Q: The target is an acetyltransferase from Actinomycetes, with this sequence: MAAGNRWDVGPDAVVTVGPRTYVSPDCTVVSTQGVSIGADCAIGWGVQIVDDDFHRHGSGGHVPDGPSSAPITIGDHVWVGSRAMIFKGVTIADGCIVAGGAVVTRSVEEPRSMVAGSPARVVRSDVDWT

The starting design is a 94-residue minibinder: EFLSLWLVYFRDSDGSVTLELEIDGVSVEIDPDGKITVSKDDDDDDDDDDLDVTASIDDNGTAHIRIRRKDSDTTFELRLDLNTGSLSLDFSDN

This is the structural model for those sequences.
Amino acid sequence: MAAGNRWDVGPDAVVTVGPRTYVSPDCTVVSTQGVSIGADCAIGWGVQIVDDDFHRHGSGGHVPDGPSSAPITIGDHVWVGSRAMIFKGVTIADGCIVAGGAVVTRSVEEPRSMVAGSPARVVRSDVDWT
Amino acid sequence: EFLSLWLVYFRDSDGSVTLELEIDGVSVEIDPDGKITVSKDDDDDDDDDDLDVTASIDDNGTAHIRIRRKDSDTTFELRLDLNTGSLSLDFSDN
Repeated sequence: MAAGNRWDVGPDAVVTVGPRTYVSPDCTVVSTQGVSIGADCAIGWGVQIVDDDFHRHGSGGHVPDGPSSAPITIGDHVWVGSRAMIFKGVTIADGCIVAGGAVVTRSVEEPRSMVAGSPARVVRSDVDWT
Repeated sequence: EFLSLWLVYFRDSDGSVTLELEIDGVSVEIDPDGKITVSKDDDDDDDDDDLDVTASIDDNGTAHIRIRRKDSDTTFELRLDLNTGSLSLDFSDN
């Protein structure tokens, strides 16, 4: 029995998934601005992709300044390992690998990089996966 | 203000695509043969006139699901390319 996904899409947000990309069950997508996932990606089990930290909604009288959301862009041929988390404003370049459990709070701008850890950092360059 | 949906979206080993969607009491299933089944929850209201639901598959093999709430003029659109699995979800509040 395949498990489903819970996706929450806010007003005026667009979520796209490119051709031949696979999204495993138990993922969460929360978008108030936009999430795009390119072609030929593999999204592991339990991945969370959230483009809003909600610091203006429901938080009361004092919150951080600045926008609570920024779009997320995952390029082509990206492998996102199980239980990884990808947060607002992150761009992940083509061919990258996000290790399982990684917490990605900063963009991964160099193609074919592997990132790992919490917070995620580049741990290998010039990677490939099939 | 969110449009929350429960989604089963997966690709079989032969490349065929299956989608099951539940949103606002509407259930949509798209099987690999391109058959679209739409059902509406009618447990507390025998007529929910506030929702327009359309579903079709175009000549390119793309399924189009559109759900519009008449009272608020909000529209959810889903496009699924049954050949490639490409998916687009678009929620607009006019």

How does it sit on the target?

A: It pairs backbone to backbone along two strands. In binder strand 1, L3, L5 and L7 hydrogen-bond to target V9, W7 and N5. In strand 8, L87 and L89 pair with target V17 and V15. Binder loop residues F2 and F91 rest against the target around V9 and G10. All structures and binding outcomes here come from computation, not experiment.

Q: Taking the best design so far as the reference, how does E to I at position 1 compare?

A: It probably matches the reference. In the binder's opening loop, glutamate rests on target P11, while isoleucine only grazes G10 and P11. That contact seems to matter little, and E1 stays.

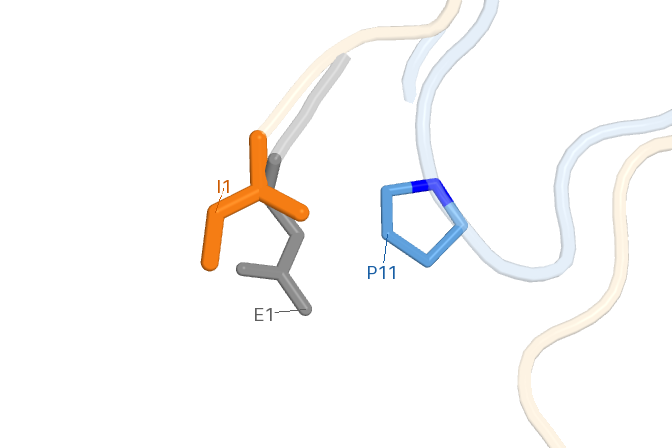
E to I at position 1 beside target P11, with the old side chain gray, the new one orange and the target blue. Only one of the repeated predictions is pictured each time, with dashes for its possible hydrogen bonds; a bond that most other predictions lack is treated as absent in the text.

Q: Would binding suffer with Y to I at position 9, R to D at position 11 and F to I at position 91?

A: Yes, predicted binding suffers badly. In the reference, strand 1's Y9 brushes target V17, T21 and V23, R11 lies against target R20, and F91 covers target V9 through P11. The mutant cannot be placed reliably and is dropped, with no single mutation to blame.

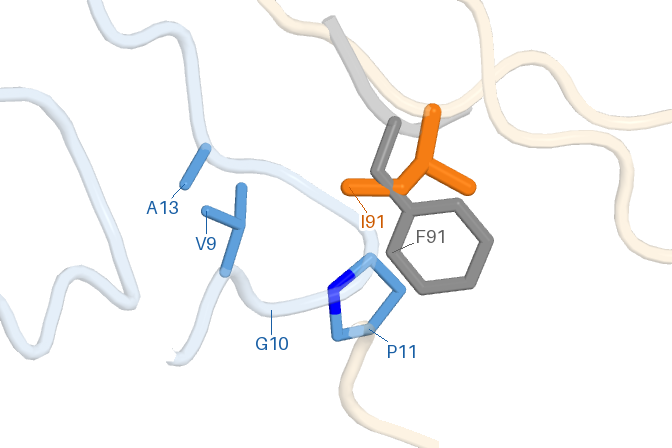
F to I at position 91, with target V9, G10, P11 and A13.

Q: Claim: L to A at position 7 makes a better binder. Agree or disagree?

A: Disagree; it is predicted to bind worse. Leucine pairs with the backbone of target N5 and leans on target W7. Alanine yields no dependable pose, perhaps because a methyl group covers too little of that aromatic ring. L7 stays.

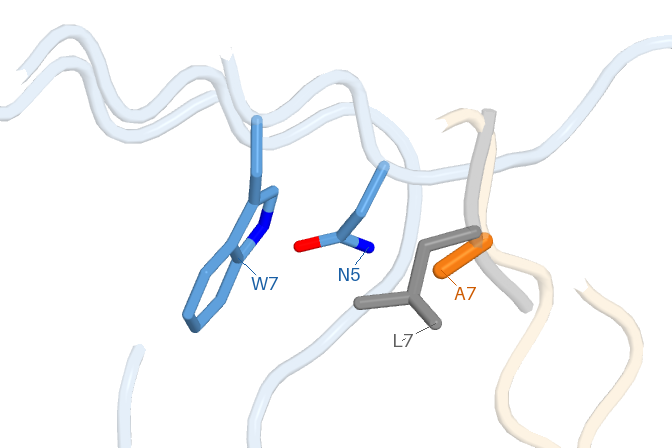
L to A at position 7, with target N5 and W7.

Q: Does S to R at position 88 strengthen binding?

A: Yes, modelled binding strengthens, and this becomes the reference. Serine on strand 8 hardly reaches target V15 and T16, whereas arginine lies across V14 and T16. The gain plausibly comes from its long side chain covering more of the target strand.

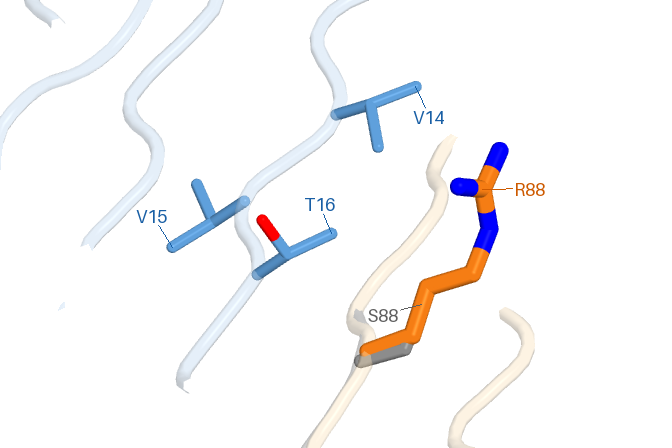
S to R at position 88, with target V14, V15 and T16.

Q: What's the verdict on L to W at position 5?

A: Unfavorable: much weaker predicted binding, so L5 stays. Leucine meets target W7 through both backbone and side chain, while the mutant has no convincing placement. Tryptophan may be too bulky for this spot.

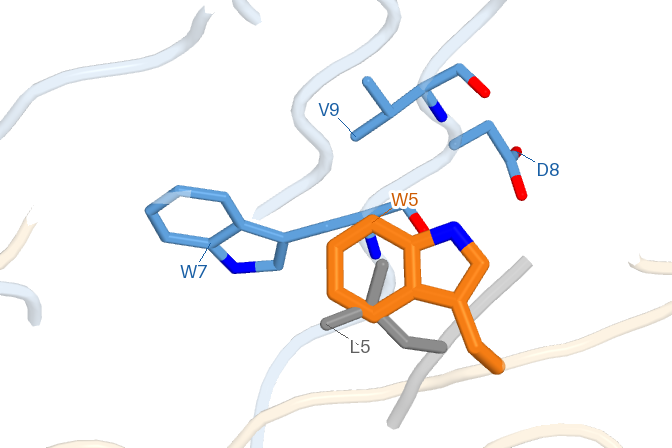
L to W at position 5, overlaid on the reference pose, with target W7, D8 and V9.

Q: How does F to N at position 91 compare with the reference?

A: It probably outperforms it by a wide margin, and is carried forward. Asparagine gives up phenylalanine's packing on target V9 and P11, but hydrogen-bonds to the backbone of V9 and G10 while preserving the pairing with D12 and A13. A small amide seems to satisfy backbone groups that a phenyl ring can only cover.

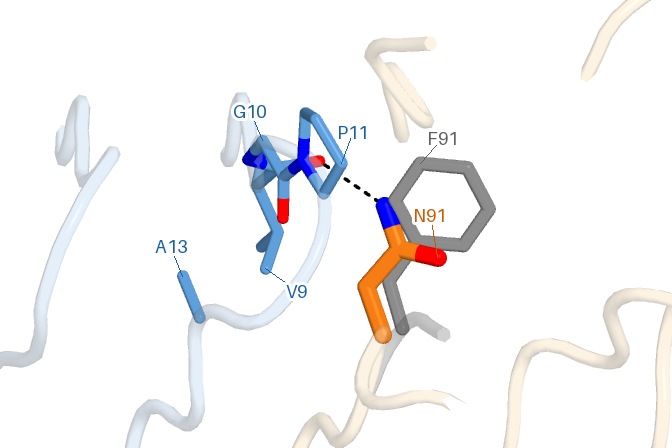
F to N at position 91, with target V9, G10, P11 and A13.

Q: Would binding suffer with F to G at position 2?

A: Yes, it is expected to suffer. The ring spreads over target D8, V9, G10, T32 and F54, whereas glycine only skims V9 through P11. New contacts elsewhere, including a hydrogen bond from binder S4 to target R6, apparently cannot replace that coverage. F2 stays.

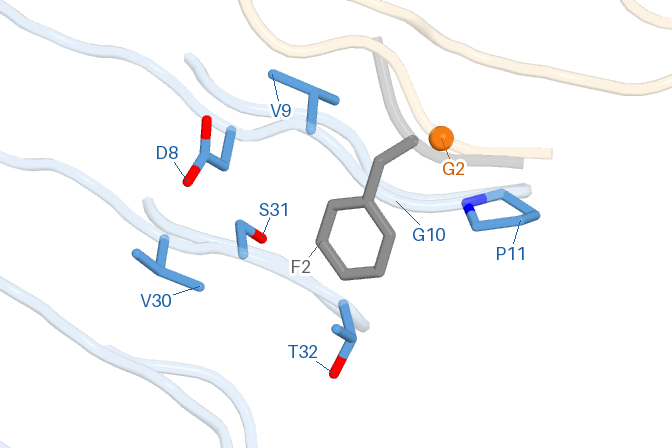
F to G at position 2, with target D8 through P11 and V30 through T32.

Q: Claim: L to A at position 5 improves the binder. Agree?

A: Disagree; computed binding is worse, and leucine remains. The backbone bond to target W7 survives, and leucine makes no close side-chain contact with W7 in this reference, so local contacts explain little. Farther away, binder L89 loses its packing on target V15, and binder D93 approaches the like-charged target D12, which may contribute.

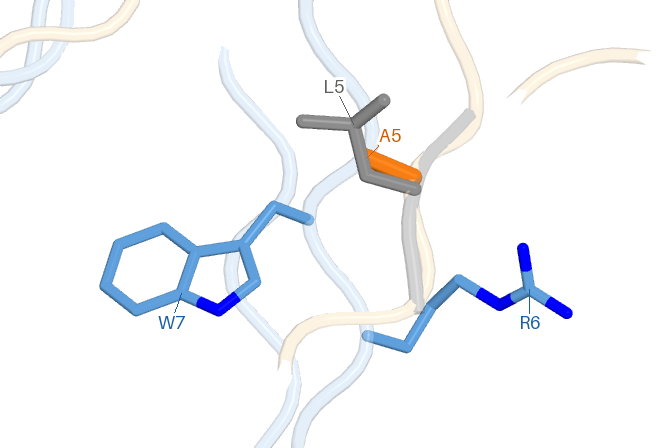
L to A at position 5, with target R6 and W7.

Q: Does V to W at position 8 strengthen binding?

A: Yes, predicted binding is stronger, making this the reference. Valine on strand 1 scarcely meets target A2 through G4. Tryptophan settles on target G4 and extends to Y22, S24 and P25, probably burying surface that valine cannot reach. Binder L5 and L87 also gain contact with target W7.

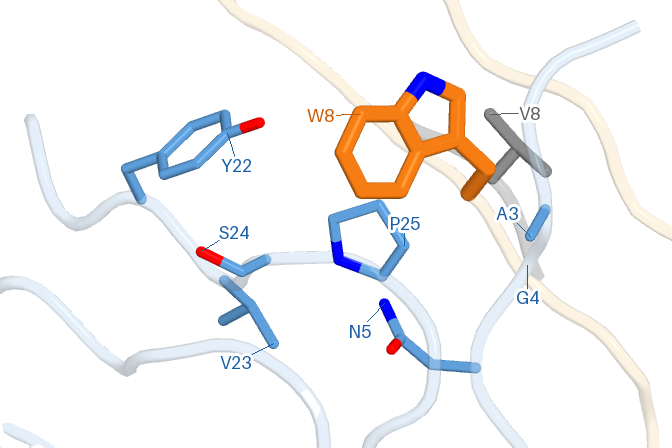
V to W at position 8, with target A3 through N5 and Y22 through P25.

Q: What's the verdict on F to R at position 2, E to L at position 29 and S to N at position 86?

A: Indifferent: no real predicted change, so none is kept. Arginine trades some of the ring's packing for a salt bridge with target D8 and hydrogen bonds to D8, S31 and T32. On strand 8, asparagine meets target P19 more closely than serine does, while position 29 on strand 3 has no steady contact either way. Gains and losses may cancel.

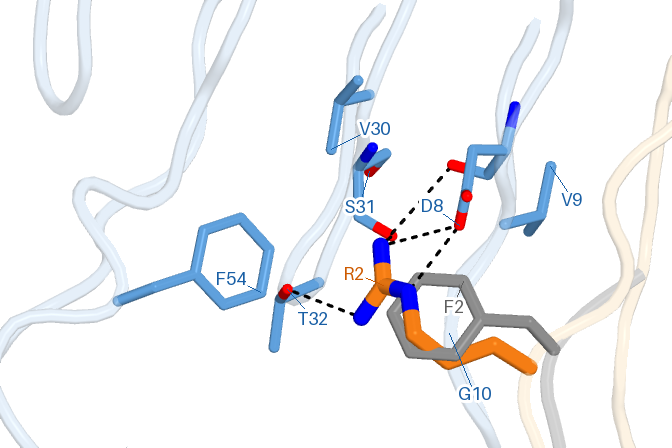
F to R at position 2, with target D8, G10, S31, T32 and F54.

Q: Evaluate L to V at position 5.

A: It probably underperforms the reference by a lot, and is dropped. Valine keeps the backbone bond to target W7 but loses the side-chain contact, and binder W8 slips off target Y22. With tryptophan and alanine also faring poorly, the position seems to need leucine's particular size and shape.

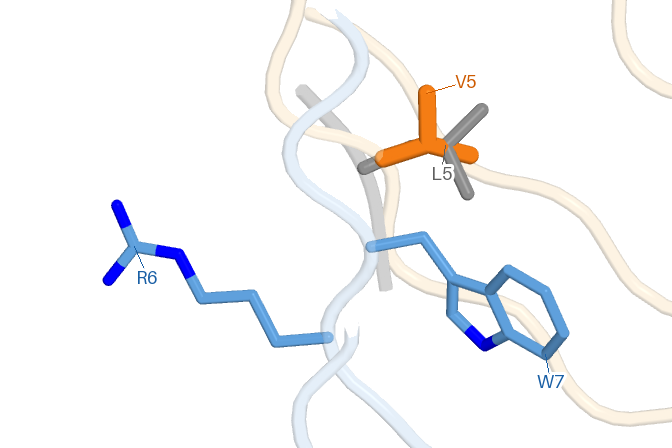
L to V at position 5, with target R6 and W7.

Q: Would binding suffer with S to K at position 13?

A: No, it is predicted to hold steady. Neither side chain in this binder loop makes lasting contact with the target, which likely explains why the added charge does so little. S13 stays.

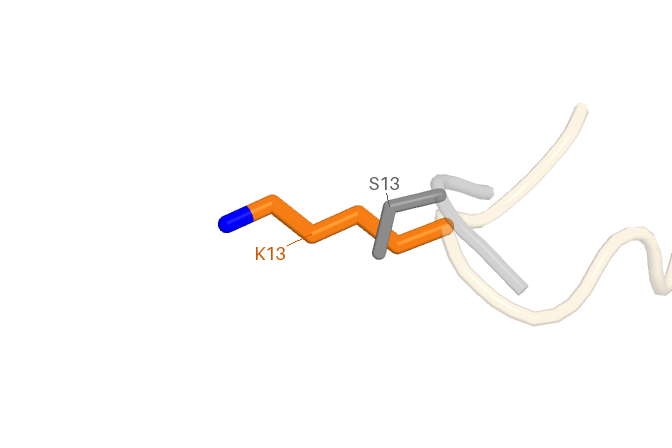
S to K at position 13, with no target residue near enough to draw.

Q: Claim: L to Q at position 87, D to A at position 90 and N to M at position 91 make a better binder. Agree?

A: Disagree; modelled binding is worse, and the reference stands. Glutamine retains target V17 but loses leucine's contact with W7, while alanine sits closer to target V14 than aspartate does. Methionine touches target P11 but forfeits the hydrogen bonds asparagine makes. Either loss could matter, and this mutant cannot separate them.

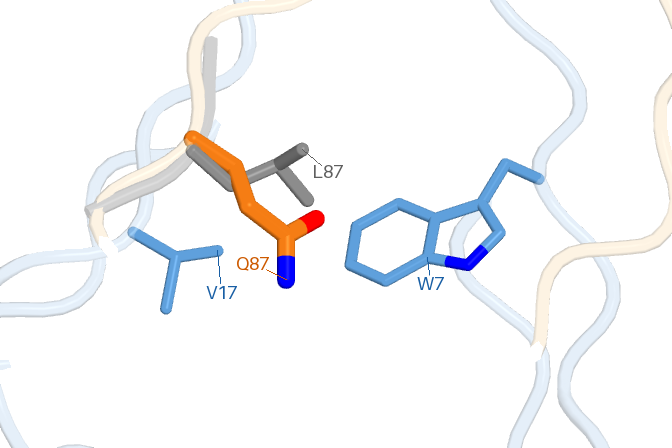
L to Q at position 87, with target W7 and V17.

Q: Do L to V at position 3, W to D at position 8 and T to E at position 74 strengthen binding?

A: Yes, computed binding strengthens, and all three enter the reference. Aspartate gives up tryptophan's reach to target Y22, S24 and P25, but hydrogen-bonds to the backbone and side chain of target N5. Valine preserves the pairing with target V9, and loop position 74 has no stable contact before or after. Binder L7 also gains a hydrogen bond to target W7. Better anchoring of strand 1 may explain the result, though no mutation can be credited alone.

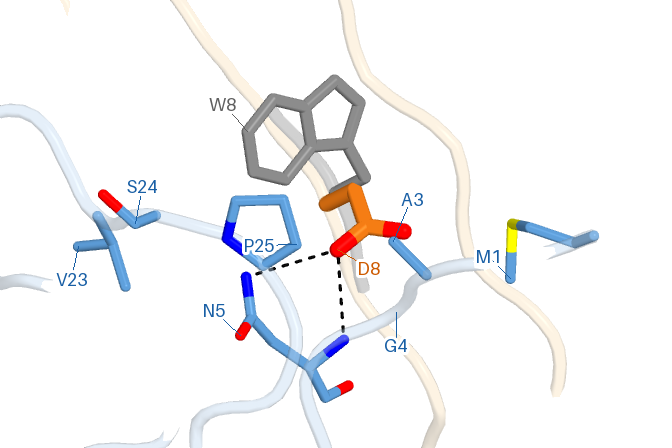
W to D at position 8, with target G4, N5, S24 and P25.

Q: What's the verdict on L to N at position 89?

A: Unfavorable: far weaker predicted binding, with no trustworthy pose. Leucine on strand 8 pairs with target V15 and nestles among W7, V9 and V15. A polar amide is probably costly to bury in that hydrophobic patch, so L89 stays.

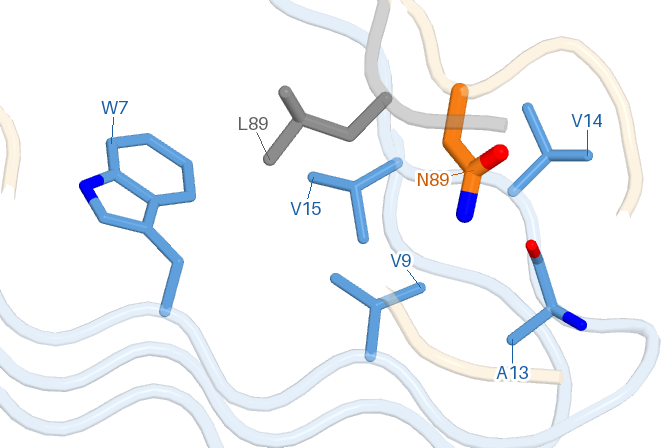
L to N at position 89, overlaid on the reference pose, with target W7, V9 and V15.

Q: How does S to K at position 92 compare?

A: It probably matches the reference, and is not kept. The loop serine rests against target D12, while lysine only grazes it. Despite their opposite charges, no salt bridge appears.

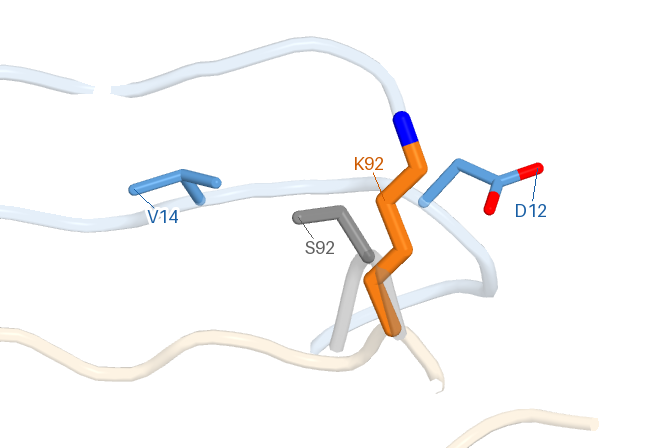
S to K at position 92, with target D12 and V14.

Q: Would binding suffer with L to A at position 5, W to Q at position 6 and D to E at position 8?

A: Yes, predicted binding suffers greatly. Alanine loses the packing on target W7, and glutamine only brushes target N5 and R6, where tryptophan covers G4 through R6. Glutamate touches target A3 but lacks aspartate's bonds to N5. Binder L7 also loses its hold on target N5 and W7, suggesting that the mutations together loosen strand 1. None is kept.

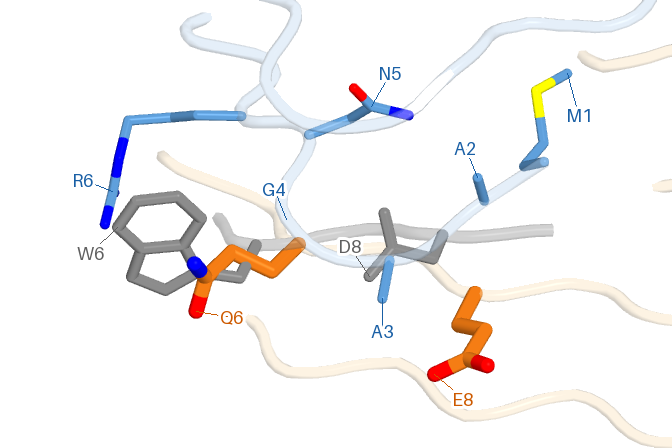
D to E at position 8 and W to Q at position 6, with target M1 through R6.

Q: Which design is best overall?

A: The one carrying V3, D8, E74, R88 and N91, predicted to bind far better than the start: EFVSLWLDYFRDSDGSVTLELEIDGVSVEIDPDGKITVSKDDDDDDDDDDLDVTASIDDNGTAHIRIRRKDSDETFELRLDLNTGSLRLDNSDN

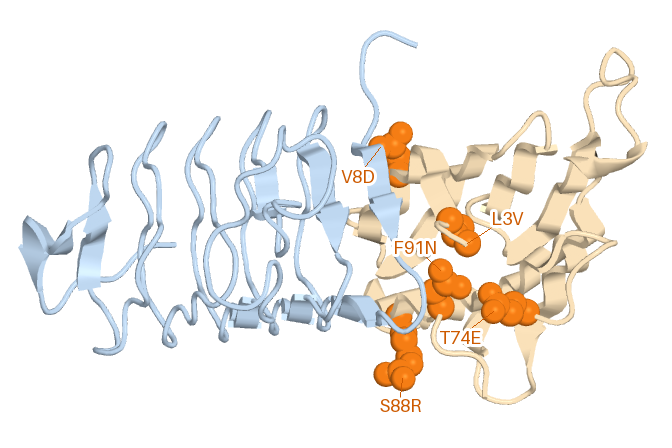
The final complex, with the target pale blue, the binder pale orange and side chains that differ from the start as orange spheres.

Q: What does this target want from a binder?

A: The predictions favor backbone pairing along binder strands 1 and 8, with leucines at 5, 7 and 89, and possibly 87, gathered around target W7. They also favor a long side chain such as arginine at 88, lying over target V14 and T16, and asparagine at 91 to bond with the backbone of target V9 and G10.

Binder position 2 appears to need a large side chain, with phenylalanine retained and arginine tolerated in combination. Position 8 can use tryptophan for coverage or, alongside V3 and E74, aspartate for hydrogen bonds to target N5.

The predictions argue against shrinking or enlarging L5, trimming F2 or L7, and making L89 polar, while the mutations at 1, 13 and 92 offer little. Polar groups seem to pay where they find hydrogen-bond partners, and the patch around target W7 is best met with closely fitting hydrophobic side chains.